Side-chain changes in a nanobody against a Methanosarcinales protein

The target was a polymerase nucleotidyl transferase domain-containing protein from unclassified Methanosarcinales.

Target sequence, possibly one domain of the protein: MGKERSKLIKSLKEFKDIICQKYDIKEVILFGSQVSGTADEESDVDLIVVGDEFKDKSPLKRPFELYLEWTMDYPVDFLCYTPEEFEEKRNEISIVRHAIHEGIAI

Starting nanobody, numbered sequentially along the chain: QVQLVESGGGLVQAGDSLRLSCAASGRILRTVFTAWFRQAPGKEREFVAAILLKYGPLYYADSVRGRFTISKDNAKNTVNLRMNSLKSEDTAIYYCAAKMIVIDEVTGRRVMKEYWGQGTQVTVSS

Computed backbone of the complex, before any changes:
């Protein structure tokens, strides 16, 4: 693990600690170019976030509170699932299954 | 470099409507969301409404749901807050805030930053 990626992961663990204290969130997975080694200076941080916090929220409304808590200057994208949705996606050919195999659990 | 400027505040009577506007200036690559917050004297700043601009979902605090409407005006490139059925408890300084992706002038990299306006006073008299 490179020094730059180690710093990102440390910061993401701090972020996860904050959102888990405030919201009903269970898992955060880093995936995409930051993991595969194709990241350049303009690549977004891609995060899967899993939690019961997202029950009763439409998929488009789910990321808002996470954006409010995001203080890093990395551009970020959130994919937000309930635990039930995450388990369903894990068992399909999907971005979630790929992220579980290739990503880094925070 | 990036500035958010609120307009449209003023003194109105209970039951009246007002429309606030938030205009952004500067070199902005993308706006992630725009939100309105407010702060009454002696109280903490509180969330009022937000719009995520990529897909357009809207968020409202319970205290304003059904009375306030947040929207994007593409012709004027502003985010507006239409406030109907105003009450005295809506009296506050209203702030526009946004998270935006910009170019960092020192590094040349894309970065996500938070910006706040200076605020606009809304006063609702009985």
């Amino acid at each position: 693990m490179g020094k730059e990626r180690s710093k990102l992961i440390k910061s993401l663990k701090e972020f996860k600690d904050i959102i888990c204290q405030k919201y009903d969130i269970k898992e955060v997975i880093l995936f995409g170019s930051q993991v595969s080694g194709t990241a350049d200076e303009e690549s977004d941080v891609d995060l899967i976030v899993v939690g019961d916090e997202f029950k009763d929220k439409s998929p488009l409304k789910r990321p808002f509170e996470l954006y409010l808590e995001w203080t890093m200057d990395y551009p970020v994208d959130f994919l937000c699932y309930t635990p039930e949705e995450f388990e369903e996606k894990r068992n399909e050919i999907s971005i979630v299954r790929h992220a579980i195999h290739e990503g880094i659990a925070i | 470099q990036v500035q958010l400027v609120e307009s449209g505040g003023g003194l109105v009577q209970a039951g009246d409507s007002l429309r606030l506007s938030c205009a952004a200036s500067g070199r902005i690559l993308r706006t992630v969301f725009t939100a309105w917050f407010r702060q009454a004297p002696g109280k903490e700043r509180e969330f009022v409404a937000a719009i995520l601009l990529k897909y357009g979902p809207l968020y409202y605090a319970d205290s304003v749901r059904g009375r306030f409407t947040i929207s994007k005006d593409n012709a004027k490139n502003t985010v507006n807050l239409r406030m109907n059925s105003l009450k005295s408890e809506d009296t506050a300084i209203y702030y526009c805030a946004a998270k935006m992706i910009v170019i960092d002038e020192v590094t040349g990299r894309r970065v996500m930053k938070e910006y706040w306006g200076q605020g606009t006073q809304v006063t609702v008299s009985s």

All structures and effects on binding were predicted by computer rather than measured.

The first design put threonine in place of the nanobody's Arg30, proline in place of Ala50 and leucine in place of Pro57. The predicted effect was negative, so the starting nanobody was kept. Ala50 had rested against target Phe64 and Pro57 against target Leu60, while Arg30 only grazed target Asp44. The variant could not be placed reliably on the target, leaving the cause unclear.

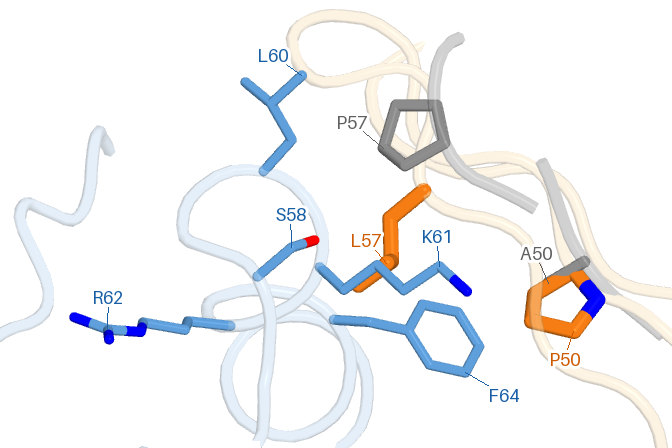
Leucine in place of Pro57 and proline in place of Ala50, overlaid on the earlier pose near target Leu60, Lys61 and Phe64, with old side chains gray, new ones orange and target residues blue. Throughout, dashed lines are the polar contacts of just the one model drawn; the text goes by what most predictions agree on, which may be fewer bonds.

Alanine in place of Pro57, tried alone, was predicted to be advantageous and gave the best design so far. Proline had touched target Leu60, whereas alanine met both Leu60 and Lys61. Elsewhere, nanobody Lys99 gained a hydrogen bond to the backbone of target Tyr67, though nanobody Leu52 lost contact with target Phe64. Removing proline's rigid ring may have let CDR2 settle differently against the target's helix.

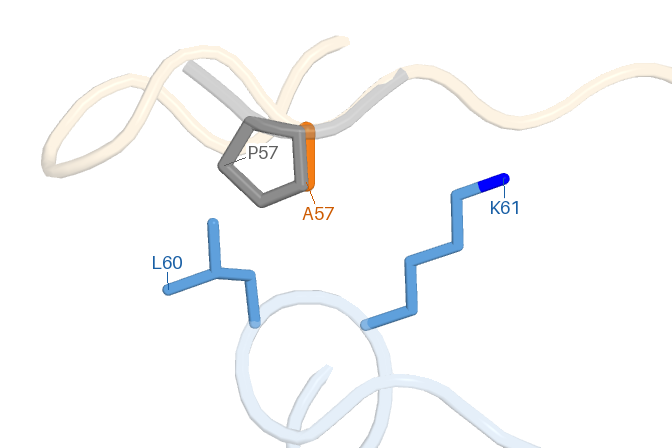
Alanine in place of Pro57, beside target Leu60 and Lys61.

Next came isoleucine in place of Val32, tyrosine in place of Val111 and arginine in place of Lys113. The predicted effect was positive, and all three were carried forward. Like the valines before them, Ile32 lay against target Tyr67 and Tyr111 against target Asp73. Lys113 had lacked a steady partner, but arginine formed a salt bridge with that same aspartate. Its longer reach may have helped, although no single change could be credited.

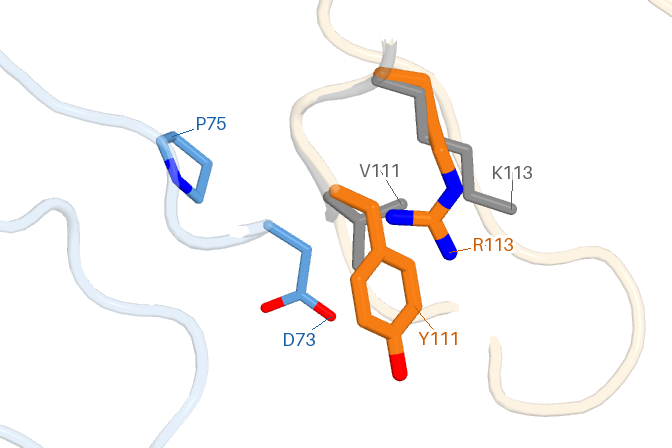
Tyrosine in place of Val111 and arginine in place of Lys113, near target Asp73 and Pro75.

Glutamate in place of both Arg30 and Leu53 was predicted to be advantageous, making this the best design so far. Neither position held a steady target contact before or after, so any benefit was probably indirect. Nearby, nanobody Lys54 gained a salt bridge with target Asp77, nanobody Tyr55 reached target Pro63, and nanobody Leu52 shifted from target Tyr67 to Phe64.

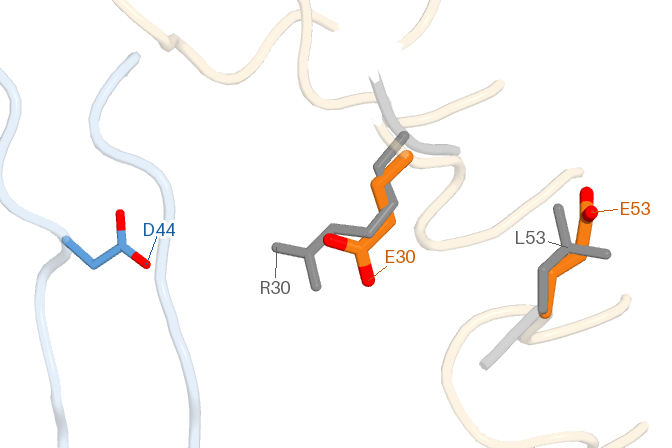
Glutamate in place of Arg30 and Leu53, shown with target Asp44.

With glutamate in place of Lys54 and tryptophan in place of Tyr59, the predicted effect was negative, and neither was kept. Reversing the charge at position 54 removed the salt bridge with target Asp77. Tryptophan touched target Lys61 and Phe64 but lacked the tyrosine's hydrogen bond to Glu65. Nanobody Tyr55 also lost its hold on target Pro63 and Tyr67. Any of these losses could have contributed.

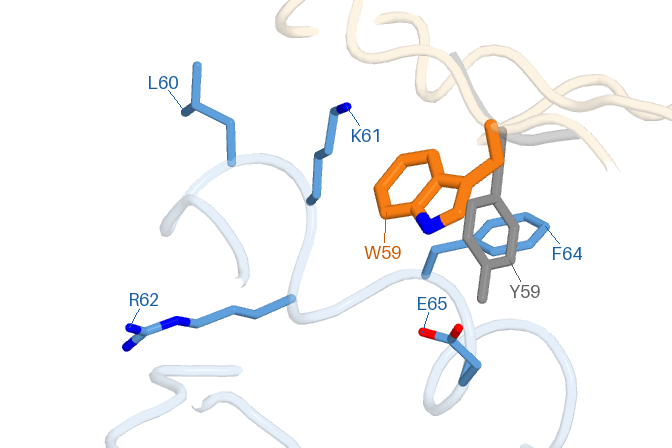
Tryptophan in place of Tyr59, near target Lys61, Phe64 and Glu65.

Tryptophan in place of Ile32, leucine in place of Tyr55 and lysine in place of Arg110 were together predicted to be severely damaging and were dropped. Ile32 and Tyr55 had both contacted target Tyr67, with Tyr55 also hydrogen bonding to it and touching target Leu60 and Pro63. Arg110 had formed a salt bridge with target Asp44. No reliable bound arrangement emerged, so crowding by tryptophan and loss of the tyrosine's hydroxyl remained only possible explanations.

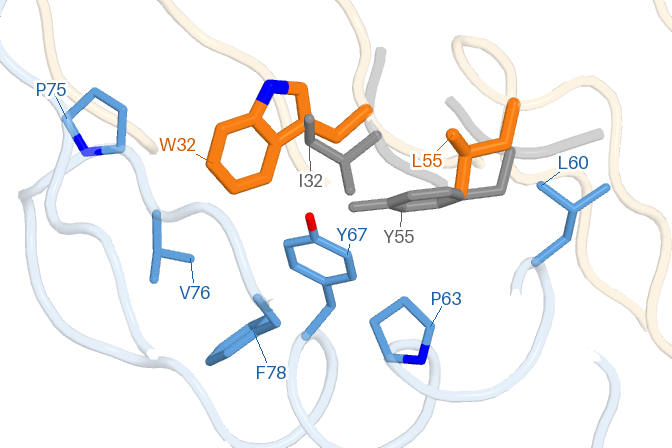
Leucine in place of Tyr55 and tryptophan in place of Ile32, near target Leu60, Pro63 and Tyr67.

Another design put glycine in place of Phe33 and tryptophan in place of Tyr59. Its predicted effect was strongly negative, and the best design so far stood. Phe33 had nestled among target Phe64, Tyr67 and Leu68, while Tyr59 had met target Phe64 and Glu65. Glycine has no side chain to cover such a hydrophobic patch. That was a plausible cause, but the variant's placement was uncertain and glycine was not tried alone.

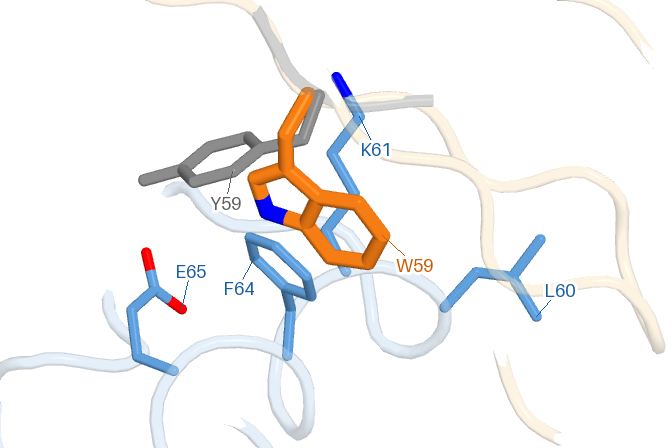
Tryptophan in place of Tyr59, overlaid on the earlier pose near target Lys61, Phe64 and Glu65.

Isoleucine in place of Leu52 and leucine in place of Ile101 were predicted to be tolerated, but brought no clear gain and were not kept. Position 52 still touched target Phe64, and position 101 still touched target Pro75. These isomers share their size and hydrophobicity, which apparently mattered more here than where they branch.

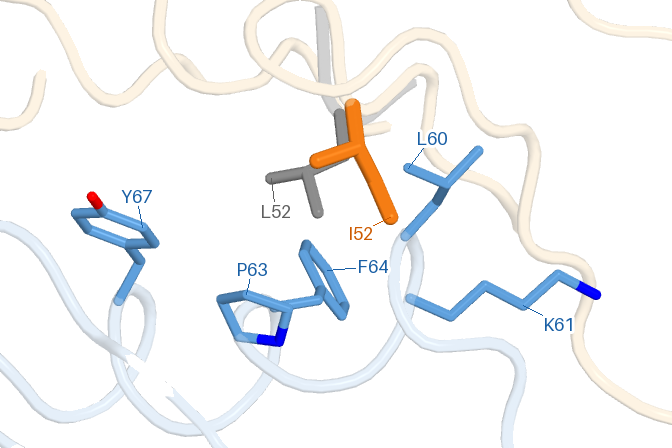
Isoleucine in place of Leu52, near target Leu60, Phe64 and Tyr67.

For arginine in place of Lys54, the predicted effect was neutral, so lysine stayed. Arginine preserved the salt bridge with target Asp77 and added hydrogen bonds to target Tyr67 and the backbone of Val76. The extra bonds brought no evident benefit, perhaps because polar groups must give up bonds to water to form them.

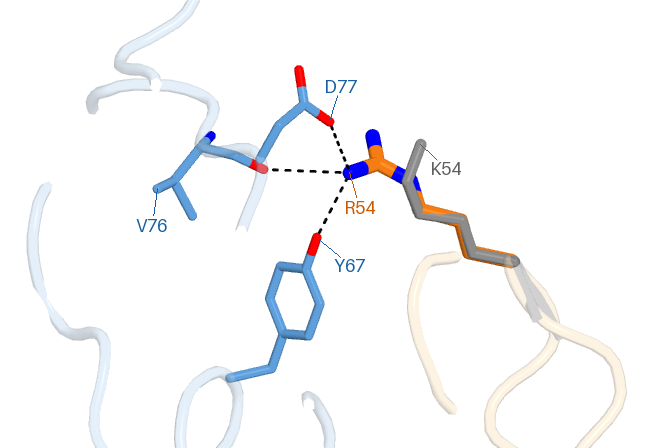
Arginine in place of Lys54, with target Tyr67, Val76 and Asp77.

Isoleucine in place of Tyr59 came paired with alanine in place of Met100. The pair was predicted to be advantageous and entered the best design so far. Isoleucine gave up the tyrosine's hydrogen bond to target Glu65 and lay against target Lys61 and Phe64. Position 100 had no steady target contact in either form, but nanobody Met112 gained contacts with target Tyr67 and Trp70. Tryptophan at position 59 had reached the same partners as isoleucine, so the gain may have reflected a more compact fit there, or an adjustment of CDR3 around the small alanine.

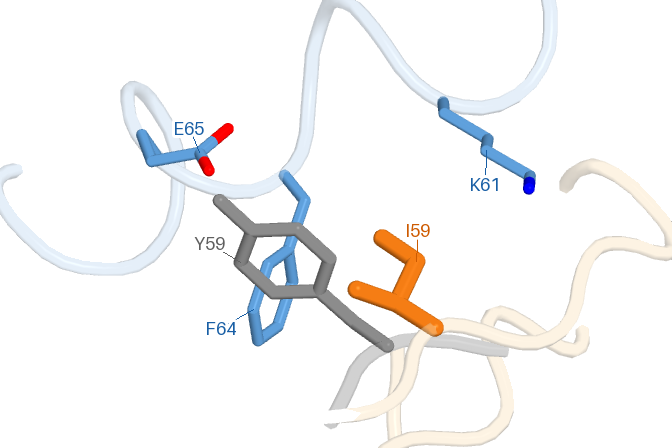
Isoleucine in place of Tyr59, beside target Lys61, Phe64 and Glu65.

Tryptophan in place of Ile32 and tyrosine in place of Arg113 had a strongly negative predicted effect and were discarded. Tryptophan kept the contact with target Tyr67 and even added a hydrogen bond to it. Tyrosine touched target Asp73 but, being uncharged, could not reproduce the arginine's salt bridge. This design alone could not separate the cost of added bulk from that of lost charge.

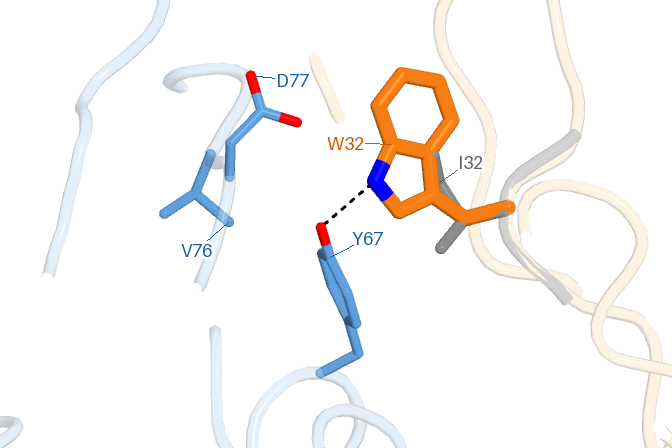
Tryptophan in place of Ile32, near target Tyr67, Val76 and Asp77.

Histidine in place of Arg110 was predicted to be tolerated, leaving the best design so far unchanged. Arginine had formed a salt bridge with target Asp44 and leaned on Pro75, whereas histidine only brushed target Asp73 and Pro75. That salt bridge therefore seemed to contribute little.

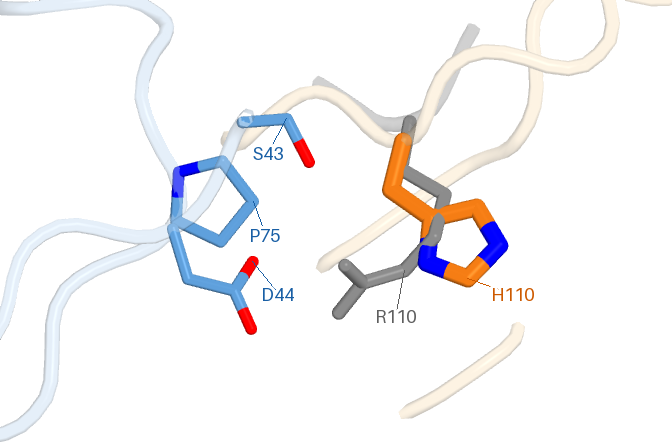
Histidine in place of Arg110, near target Ser43, Asp44 and Pro75.

Tyrosine in place of Arg113 was then tried by itself. The predicted effect was neutral, and arginine was retained. The salt bridge with target Asp73 gave way to a faint contact at little apparent cost. This pointed to tryptophan at position 32 as the likely source of the damage when the two changes were combined.

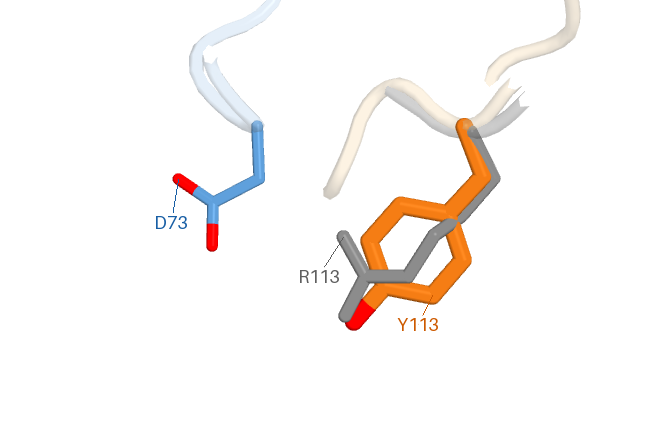
Tyrosine in place of Arg113, beside target Asp73.

A design with tyrosine in place of Ile32 and histidine in place of Met112 was predicted to be damaging and was set aside. Tyrosine stayed against target Tyr67 and added a hydrogen bond to the backbone of target Val76. Histidine kept the methionine's contact with target Trp70 and its backbone hydrogen bond with Asp73, but exchanged target Tyr67, Pro75 and Val76 for contacts around Thr71 and Met72. Poorer hydrophobic coverage, the bulkier residue at position 32, or both may have been responsible.

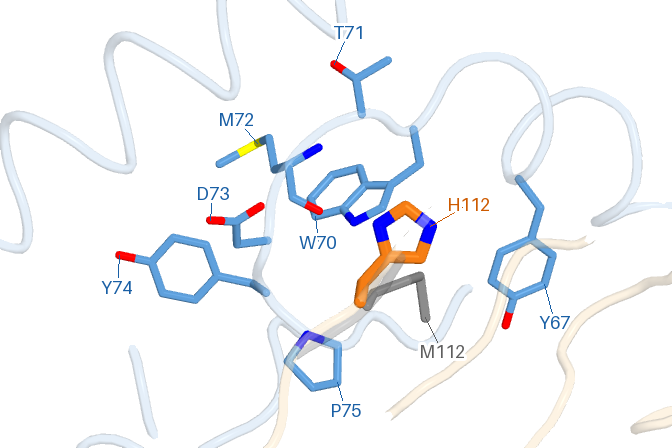
Histidine in place of Met112, near target Tyr67, Trp70, Met72 and Asp73.

Histidine in place of Arg109 and isoleucine in place of Tyr111 were predicted to be tolerated and were not carried forward. Histidine still touched target Glu42, without the arginine's salt bridge, and isoleucine took over the tyrosine's contact with target Asp73. Once more, a charge pair in CDR3 appeared dispensable.

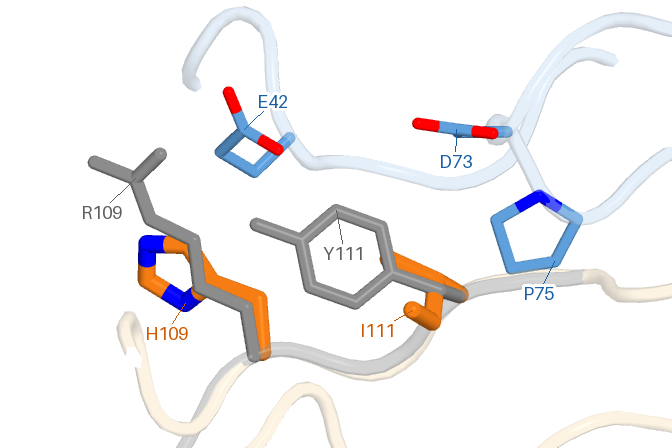
Histidine in place of Arg109 and isoleucine in place of Tyr111, with target Glu42, Asp73 and Pro75.

Glutamate in place of Leu52 and phenylalanine in place of Met112 were predicted to be severely damaging, and neither was adopted. Phenylalanine retained the methionine's partners, but glutamate lost the leucine's contact with target Phe64 and only skimmed Leu60. Nanobody Lys54 lost its salt bridge with target Asp77, and nanobody Tyr55 its hydrogen bond to target Tyr67. A charge beside the hydrophobic helix face was the likelier cause, though it was not tested separately.

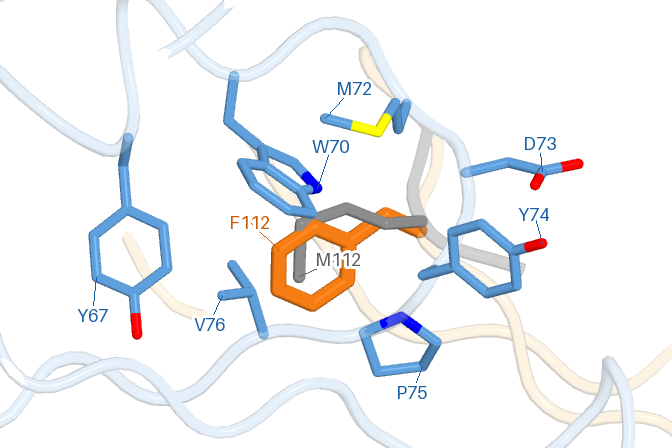
Phenylalanine in place of Met112, near target Tyr67, Trp70, Pro75 and Val76.

The best design overall carried Glu30, Ile32, Glu53, Ala57, Ile59, Ala100, Tyr111 and Arg113. Relative to the start, their combined predicted effect was strongly positive, and the interface was modelled with confidence.

Final nanobody: QVQLVESGGGLVQAGDSLRLSCAASGRILETIFTAWFRQAPGKEREFVAAILEKYGALIYADSVRGRFTISKDNAKNTVNLRMNSLKSEDTAIYYCAAKAIVIDEVTGRRYMREYWGQGTQVTVSS

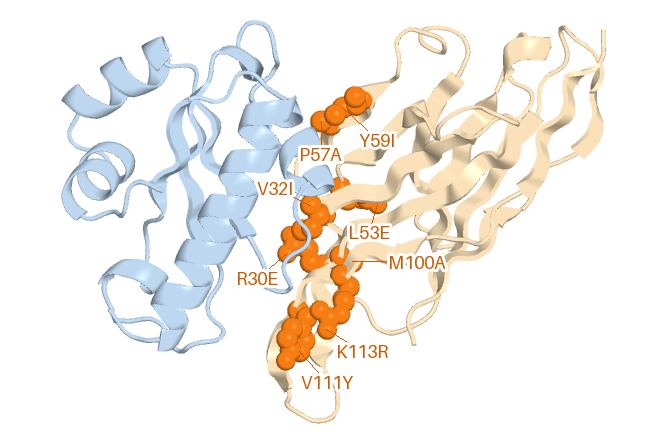
The whole final complex, with the target pale blue, the nanobody pale orange and the side chains that differ from the start as orange spheres.

The predictions favored hydrophobic coverage of the target's helical surface at Leu60, Phe64, Tyr67 and Leu68. The nanobody supplied it with aromatic residues at positions 33, 47 and 55, medium-sized aliphatic ones at 32, 52 and 59, and alanines at 50 and 57. Its hydrophobic Ile101 and Met112 extended the coverage to target Pro75, with Met112 also pairing backbone to backbone with target Asp73. Either lysine or arginine at nanobody position 54 suited target Asp77, while the salt bridges from positions 109, 110 and 113 each appeared dispensable.

The predictions disfavored designs with a large aromatic at nanobody position 32, glycine at 33, glutamate at 52 or 54, leucine at 55, tryptophan at 59 or histidine at 112, although each was seen only alongside other changes. Overall, they favored well-fitted hydrophobic side chains more consistently than extra hydrogen bonds.